# Designing a minibinder against the putative ATP synthase B chain of Sulfurihydrogenibium

Target sequence: MGRISSQILKELLDKIDRLVLEAQISEESYYLEDLGKLVNEIEGYLQNGLLDESSAKIILEKVQLISNIIQEKSNKIIKILEDKQKEEKLIQQAQKLLSEIV

Starting binder: SIEDAREKREEFKERVEEYDEEMEEDEDDDDDSEFLREILEEYEEFDEEVESTVEEILEGGDSSEEEVIYFFADYLRFNIAVYRFVIRQWKKS

Predicted structure:
């Protein structure tokens, strides 16, 4: 089975590295479509036996890294939303108590 | 197992999609809070299943590297879907 060329592998790894950086730095979501395309590309190479074991391992480690970054971003947003909702409930409870005085 | 983890992720992804479709009207902070807590709990369960799945593959010896790769590809797709959802919820708030 043929392997992808060293040039194609280099371009793939560079693309992954750019997306890792985007995920680390950007608060936007524009790169998520590119991540989906990247995953499809990686799966295609694997299904056709085009990656050797060492390349596949490096790619897996980088994919795991991206997943952890995205998960951490989600957790931060979820925490913000939970805290906001808890604060709103406390304000509503206080308003109800005050309305009973008036 | 890998198959169990895939089924859980697919089930949860479908719930996220259904919830997103049904919330055409702004509604119920309580429902949103409960669903967000479920997402956090699901992440903890998946982290445990990831560790267990990797251990099974390594101990099984002849596990397919292909299955490990597909598992992590699906895991990344799941994380992307959740992130898009929580960003949308944040924009609404």
């Amino acid at each position: 089975m043929g392997r992808i060329s060293s040039q194609i592998l280099k371009e793939l790894l560079d693309k992954i590295d750019r997306l890792v950086l985007e995920a680390q730095i950007s608060e936007e979501s524009y790169y998520l479509e590119d991540l989906g395309k990247l995953v499809n590309e990686i799966e295609g190479y694997l299904q056709n036996g085009l990656l050797d074991e060492s390349s596949a391992k490096i790619i897996l480690e980088k994919v795991q890294l991206i997943s952890n970054i995205i998960q951490e971003k989600s957790n931060k947003i979820i925490k913000i939303l939970e805290d906001k909702q808890k604060e709103e409930k406390l304000i509503q409870q206080a308003q109800k108590l005050l309305s009973e005085i008036v | 197992s890998i198959e169990d983890a895939r089924e859980k992720r697919e089930e949860f992804k479908e719930r996220v999609e259904e919830y997103d479709e049904e919330m055409e009207e702004d509604e119920d902070d309580d429902d949103d809070s409960e669903f967000l807590r479920e997402i956090l709990e699901e992440y903890e369960e998946f982290d445990e299943e990831v560790e267990s799945t990797v251990e099974e593959i390594l101990e099984g010896g002849d596990s397919s590297e292909e299955e490990v790769i597909y598992f992590f590809a699906d895991y990344l797709r799941f994380n992307i879907a959740v992130y898009r959802f929580v960003i949308r919820q944040w924009k609404k708030s």

Every structure and every effect on binding described here was predicted by computer, not measured.

## Helix 2 and its neighbours

The first design changed L to I at position 40, where the binder's leucine lay against target I78. Predicted affinity held steady, and the starting binder remained the running best. The isoleucine reached target I78 and E82, but binder L36 and I39 lost touch with I78, so packing seemed to shift rather than grow.

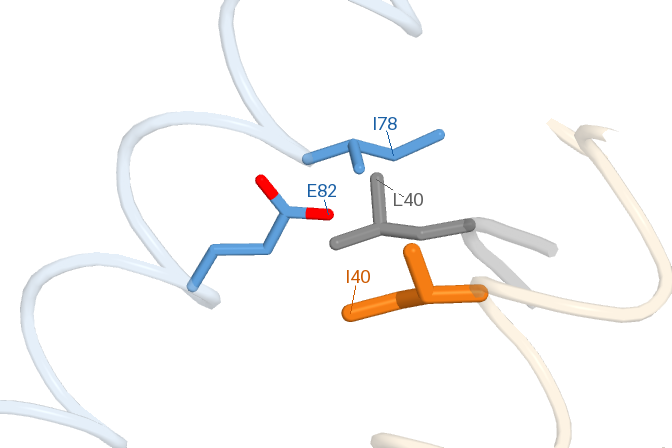
L to I at position 40 near target I78 and E82, with the old binder laid onto the new pose, the old side chain gray, the new one orange and target residues blue. Each close-up shows one of several predicted models, with close polar atoms joined by dashes; the description keeps to bonds found in a majority of the models.

The next design combined L to A at position 36, N to A at 79, V to I at 86 and W to Q at 90. The old residues touched target I78 and L81 (position 36), Q71 (79), S74, I77 and I78 (86), and I77 (90). Predicted affinity decreased sharply, and the set was dropped. No reliable binding arrangement emerged, so any cause, such as lost hydrophobic surface, remained a guess.

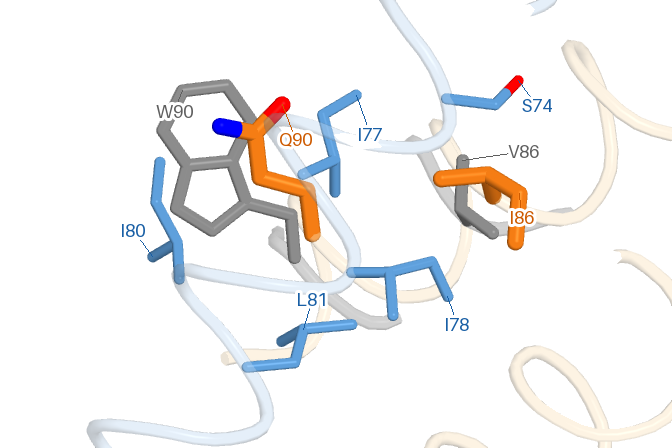
V to I at position 86 and W to Q at 90, near target S74, I77, I78 and L81.

Then came E to F at position 42, whose glutamate made no lasting contact with the target. This edit was predicted to stabilize the complex greatly, and the design became the running best. The phenylalanine made no lasting contact either. Elsewhere, binder E66 gained target L46 while binder L76 lost target V63, which hardly explained the gain. An effect on the binder's own fold was one possibility.

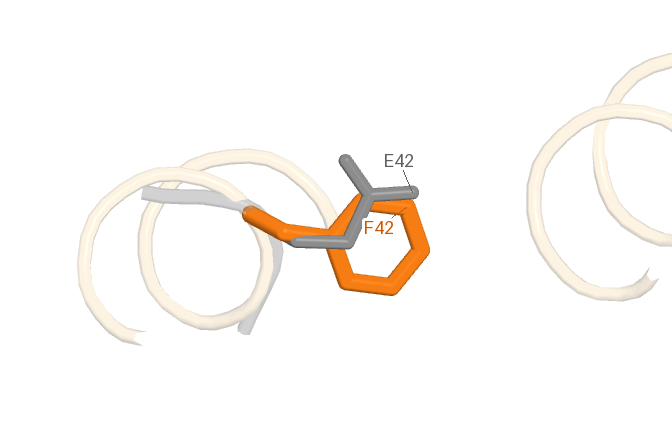
E to F at position 42, with no target residue close enough to draw.

## Helix 3 and the target's hydrophobic surface

E to Q at position 66 removed the charge from a side chain resting on target L46. Predicted affinity was essentially unchanged, and the edit was set aside. Glutamine kept the same contact, suggesting that the charge mattered little.

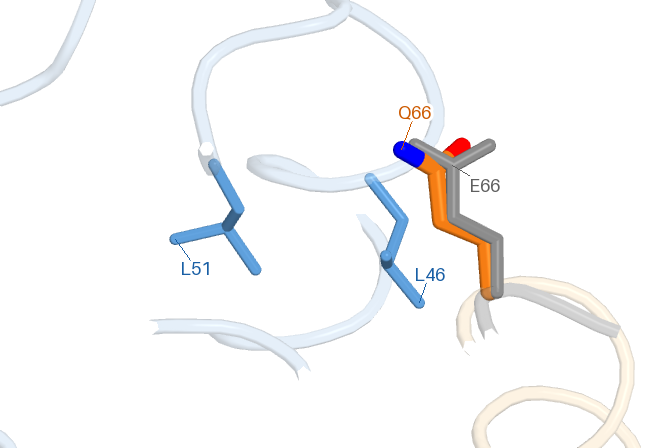
E to Q at position 66, near target L46 and L51.

I to L at position 69 reshaped a side chain nestled against target L46, A56 and L60. It was expected neither to help nor to hurt, so the running best stood. Leucine also reached target I42, I59 and V63, while binder Y70 lost packing against target E43 and Q47. Either isomer apparently suited this nonpolar patch.

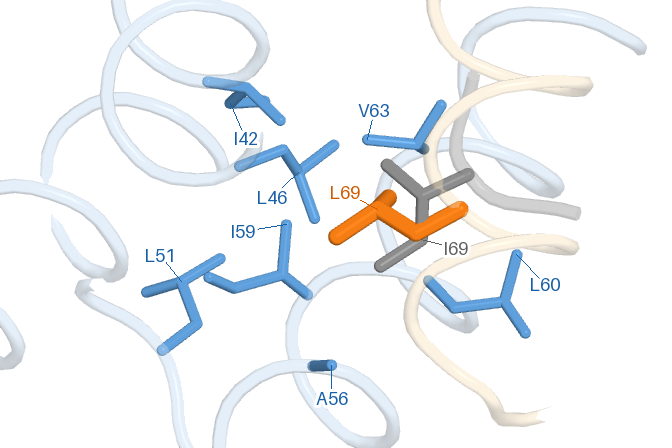
I to L at position 69, among target I42, L46, A56, I59, L60 and V63.

Another design made L to F at position 36, E to Q at 65, Y to R at 70 and L to Q at 76. Binder L36 had touched target I78 and L81, and binder E65 had formed a salt bridge with target K57. Binder Y70 had lain along target E43, L46 and Q47, and binder L76 against target V39, I66 and S67.

The set was predicted to destabilize the complex severely and was discarded. Position 36 kept its partners, but the salt bridge vanished and the arginine only grazed target E43. Binder Q76 hydrogen-bonded to target S67 yet placed a polar amide beside target V39 and V63, plausibly a costly burial.

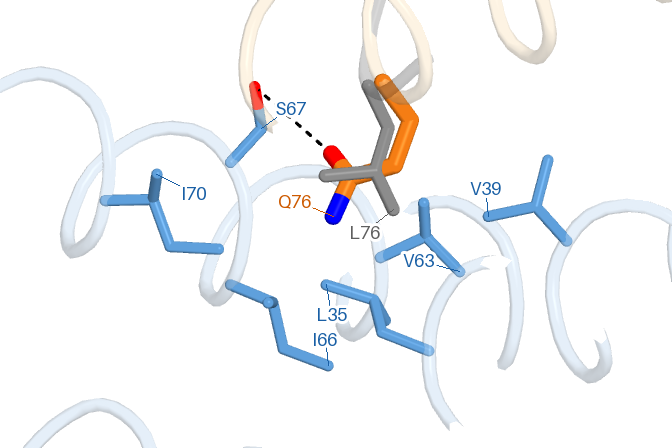
L to Q at position 76, near target V39, V63, I66 and S67.

Next were L to F at position 76, R to K at 77, Y to L at 83 and Q to L at 89. Binder L76 had the partners just described, and R77 engaged target V39, N40 and E43. Binder Y83 covered target L32, I70, K73 and S74, while binder Q89 brushed target L81.

Predicted affinity fell steeply, leaving the running best in place. The contacts gave little warning: positions 77 and 83 kept their partners, 89 settled against target L81, and 76 added target L35, V63 and I70. Crowding at 76 or the missing ring at 83 might have been responsible.

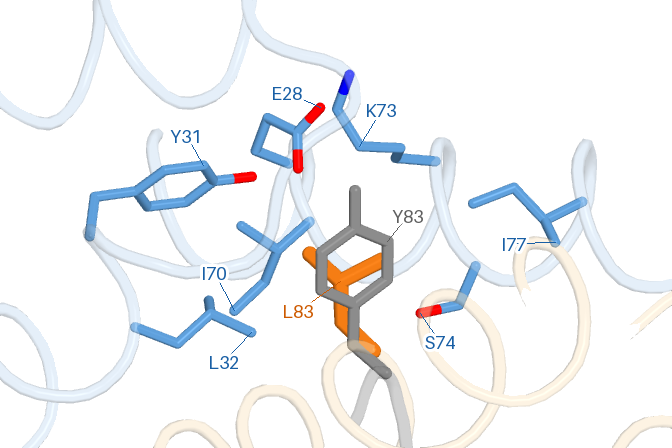
Y to L at position 83, near target L32, I70, K73 and S74.

The following design joined F to M at position 12, E to Q at 66, I to L at 69 and I to M at 80. Position 12 had no regular target partner, 66 and 69 shared target L46, and 80 touched target L32 and L35. Predicted affinity increased, and all four edits entered the running best.

Binder Q66 now hydrogen-bonded to the backbone of target L51, and binder L69 spread across the nonpolar patch again. Neither methionine changed its contacts. Since the edits at 66 and 69 had been neutral alone, the gain presumably came from the methionines or the combination.

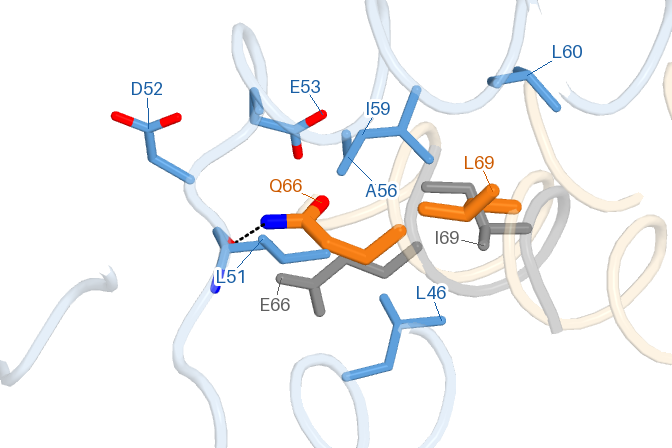
I to L at position 69 and E to Q at 66, near target L46, L51, A56 and L60.

## Aromatic and polar side chains along both helices

One design tried L to F at position 40, S to G at 64, R to N at 84 and Q to H at 89. Position 40 had touched target N75, I78 and K79, 64 nothing consistently, 84 target L32, and 89, faintly, target L81. The predicted stability of the complex barely moved, and nothing was kept. Phenylalanine preserved the contacts at 40, while a firmer contact at 89 accompanied a looser one at 84. These positions seemed tolerant.

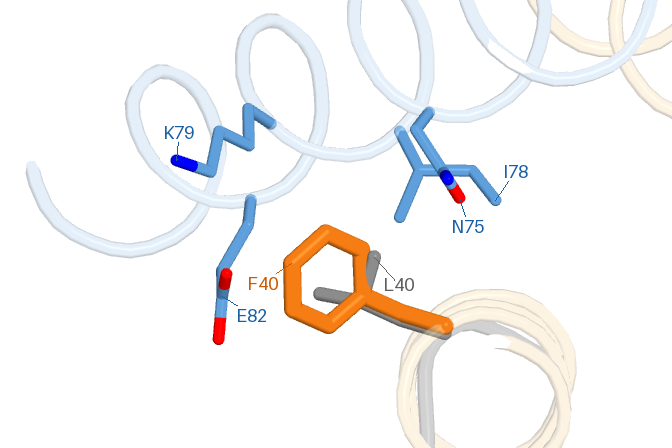
L to F at position 40, near target N75, I78 and K79.

Y to W at position 43, Q to L at 66, L to A at 69 and Y to L at 83 came together. Position 43 had rested on target Q71, 66 had bonded to target L51, and 69 had filled the patch around target L46. The tyrosine at 83 had lain on target L32 and bonded to the backbone of target E28.

These edits were expected to hurt considerably and were abandoned. Tryptophan gained target S74 and N75, but both backbone bonds disappeared, and alanine retained only target L46 and L60. Smaller side chains at 69 and 83 probably left gaps.

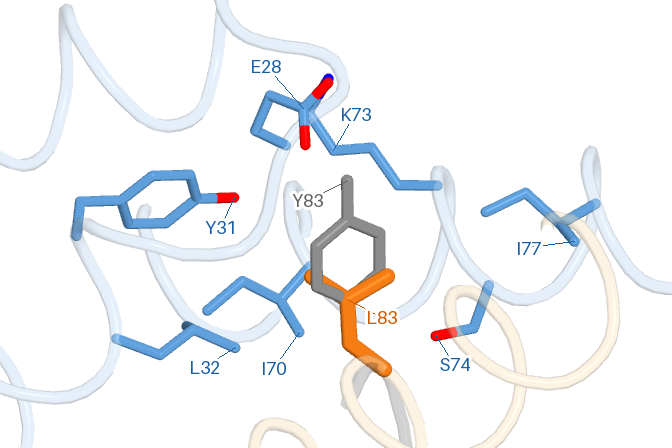
Y to L at position 83, near target E28, L32, I70 and K73.

The subsequent design made Y to F at positions 43 and 83, R to E at 77 and K to R at 91. The tyrosines had the partners just described, while salt bridges linked binder R77 to target E43 and binder K91 to target E28. Predicted affinity stayed level, and the running best was retained.

Binder F83 lost the backbone bond but kept most packing, hinting that the ring mattered more than the hydroxyl. Position 91 kept its bridge. Binder E77 faced the like charge of target E43, so that bridge appeared dispensable, at least in this combination.

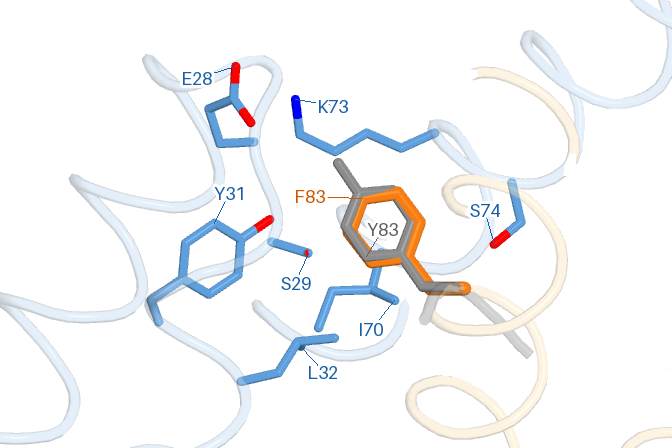
Y to F at position 83, near target E28, S29, L32, I70 and K73.

Then D to E at position 29 accompanied L to D at 69, F to S at 72 and R to Y at 77. Position 29 had no stable partner, 69 filled the nonpolar patch, 72 lay on target L60 and Q64, and 77 engaged target V39, N40 and E43.

A large decrease in predicted affinity ruled the set out. Aspartate retained only target L46, serine scarcely reached target Q64, and tyrosine kept only a bond to target N40. Putting a charge in the nonpolar patch while removing the neighbouring ring was the likeliest cause.

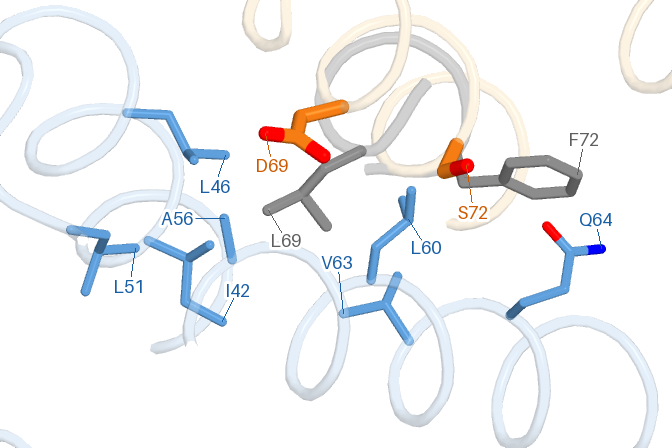
L to D at position 69 and F to S at 72, near target L46, L60, V63 and Q64.

A further design carried D to I at position 47, Y to L at 70, F to H at 72 and R to K at 77. Position 47 had hydrogen-bonded to target Q71, 70 had touched target E43 and L46, and 72 and 77 sat as before. It was predicted to destabilize the complex and was not adopted.

Position 47 traded its bond for packing, 70 lost target E43, and 77 lost its bond to target N40. Histidine kept the contacts at 72 but offered target L60 a more polar ring. Several small losses may have added up.

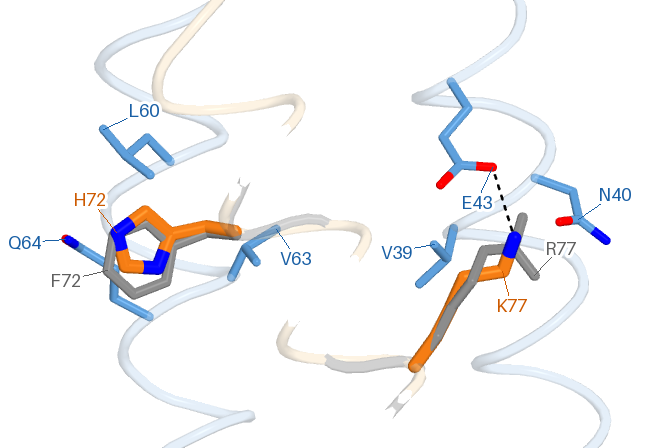
R to K at position 77 and F to H at 72, near target N40, E43, L60 and Q64.

## Around target K89, L32 and I77

D to E at position 30 lengthened a side chain that formed a salt bridge with target K89. Predicted affinity showed no real change, and the aspartate stayed. Glutamate lost the bridge, which had probably contributed little.

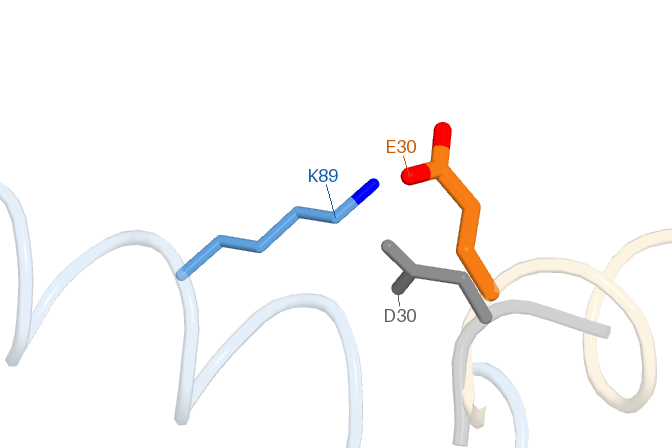
D to E at position 30, near target K89.

E to D at position 27 was paired with S to T at 33, E to M at 65 and Y to W at 83. Position 27 had no consistent partner, and 33 hydrogen-bonded to target Q85. Position 65 touched target K57 and the like-charged E53, while 83 lay on the surface around target L32.

This set was predicted to stabilize the complex and became the running best. Threonine packed against target Q85, and methionine removed the likely repulsion while adding target A56. Tryptophan kept the backbone bond to target E28 and extended to target E27 and I77. Charge relief and a broader ring were both plausible contributors, though neither was isolated.

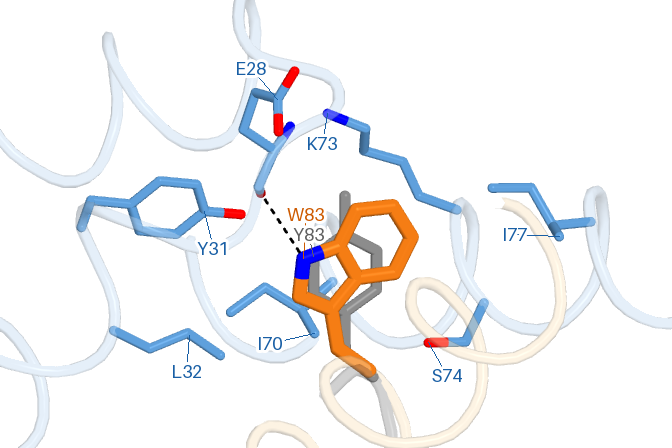
Y to W at position 83, near target E28, L32, I70, K73 and I77.

W to Q at position 90 replaced a ring lying on target I77, I80 and L81. The effect on predicted affinity was negligible, and the tryptophan was retained. Glutamine touched only target I77, so the extra packing seemed optional.

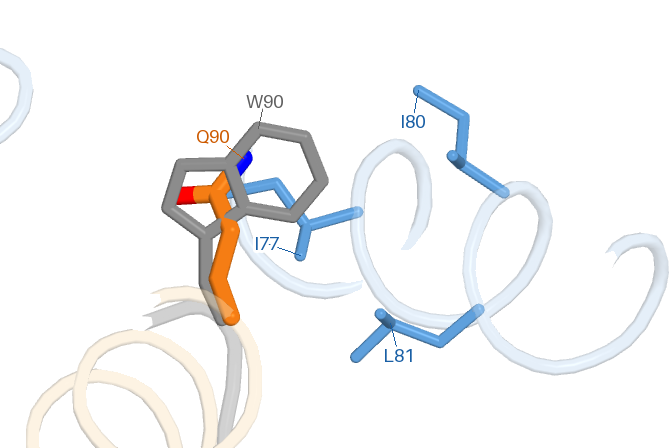
W to Q at position 90, near target I77, I80 and L81.

## What the predictions favored

The best design overall had much higher predicted affinity than the start. It carried F42, then M12, Q66, L69 and M80, then D27, T33, M65 and W83.

Its sequence: SIEDAREKREEMKERVEEYDEEMEEDDDDDDDTEFLREILEFYEEFDEEVESTVEEILEGGDSSMQEVLYFFADYLRFNMAVWRFVIRQWKKS

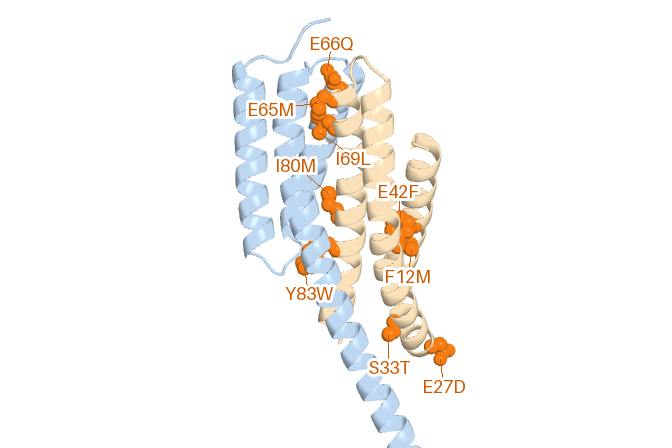
The whole final complex, with the target pale blue, the binder pale orange and side chains that differ from the start as orange spheres.

The predictions favored a largely hydrophobic face on binder helix 3: leucine or isoleucine at 69, phenylalanine at 72, leucine at 76, methionine or isoleucine at 80, and an aromatic ring at 83. Together these covered the target from L46 and L60 across to L32 and I70. On helix 2, binder L36, I39 and a hydrophobic residue at 40 met target I78. Uncharged side chains at 65 and 66 suited the surface near target E53 and L51, while the salt bridges from 30 and 77 looked optional. Phenylalanine at 42 was strongly favored despite lying outside the contacts.

The choices to avoid were small or charged residues at 69, polar ones at 72, glutamine or phenylalanine at 76, and leucine at 83. Each appeared only alongside other edits, so these warnings remained inferences.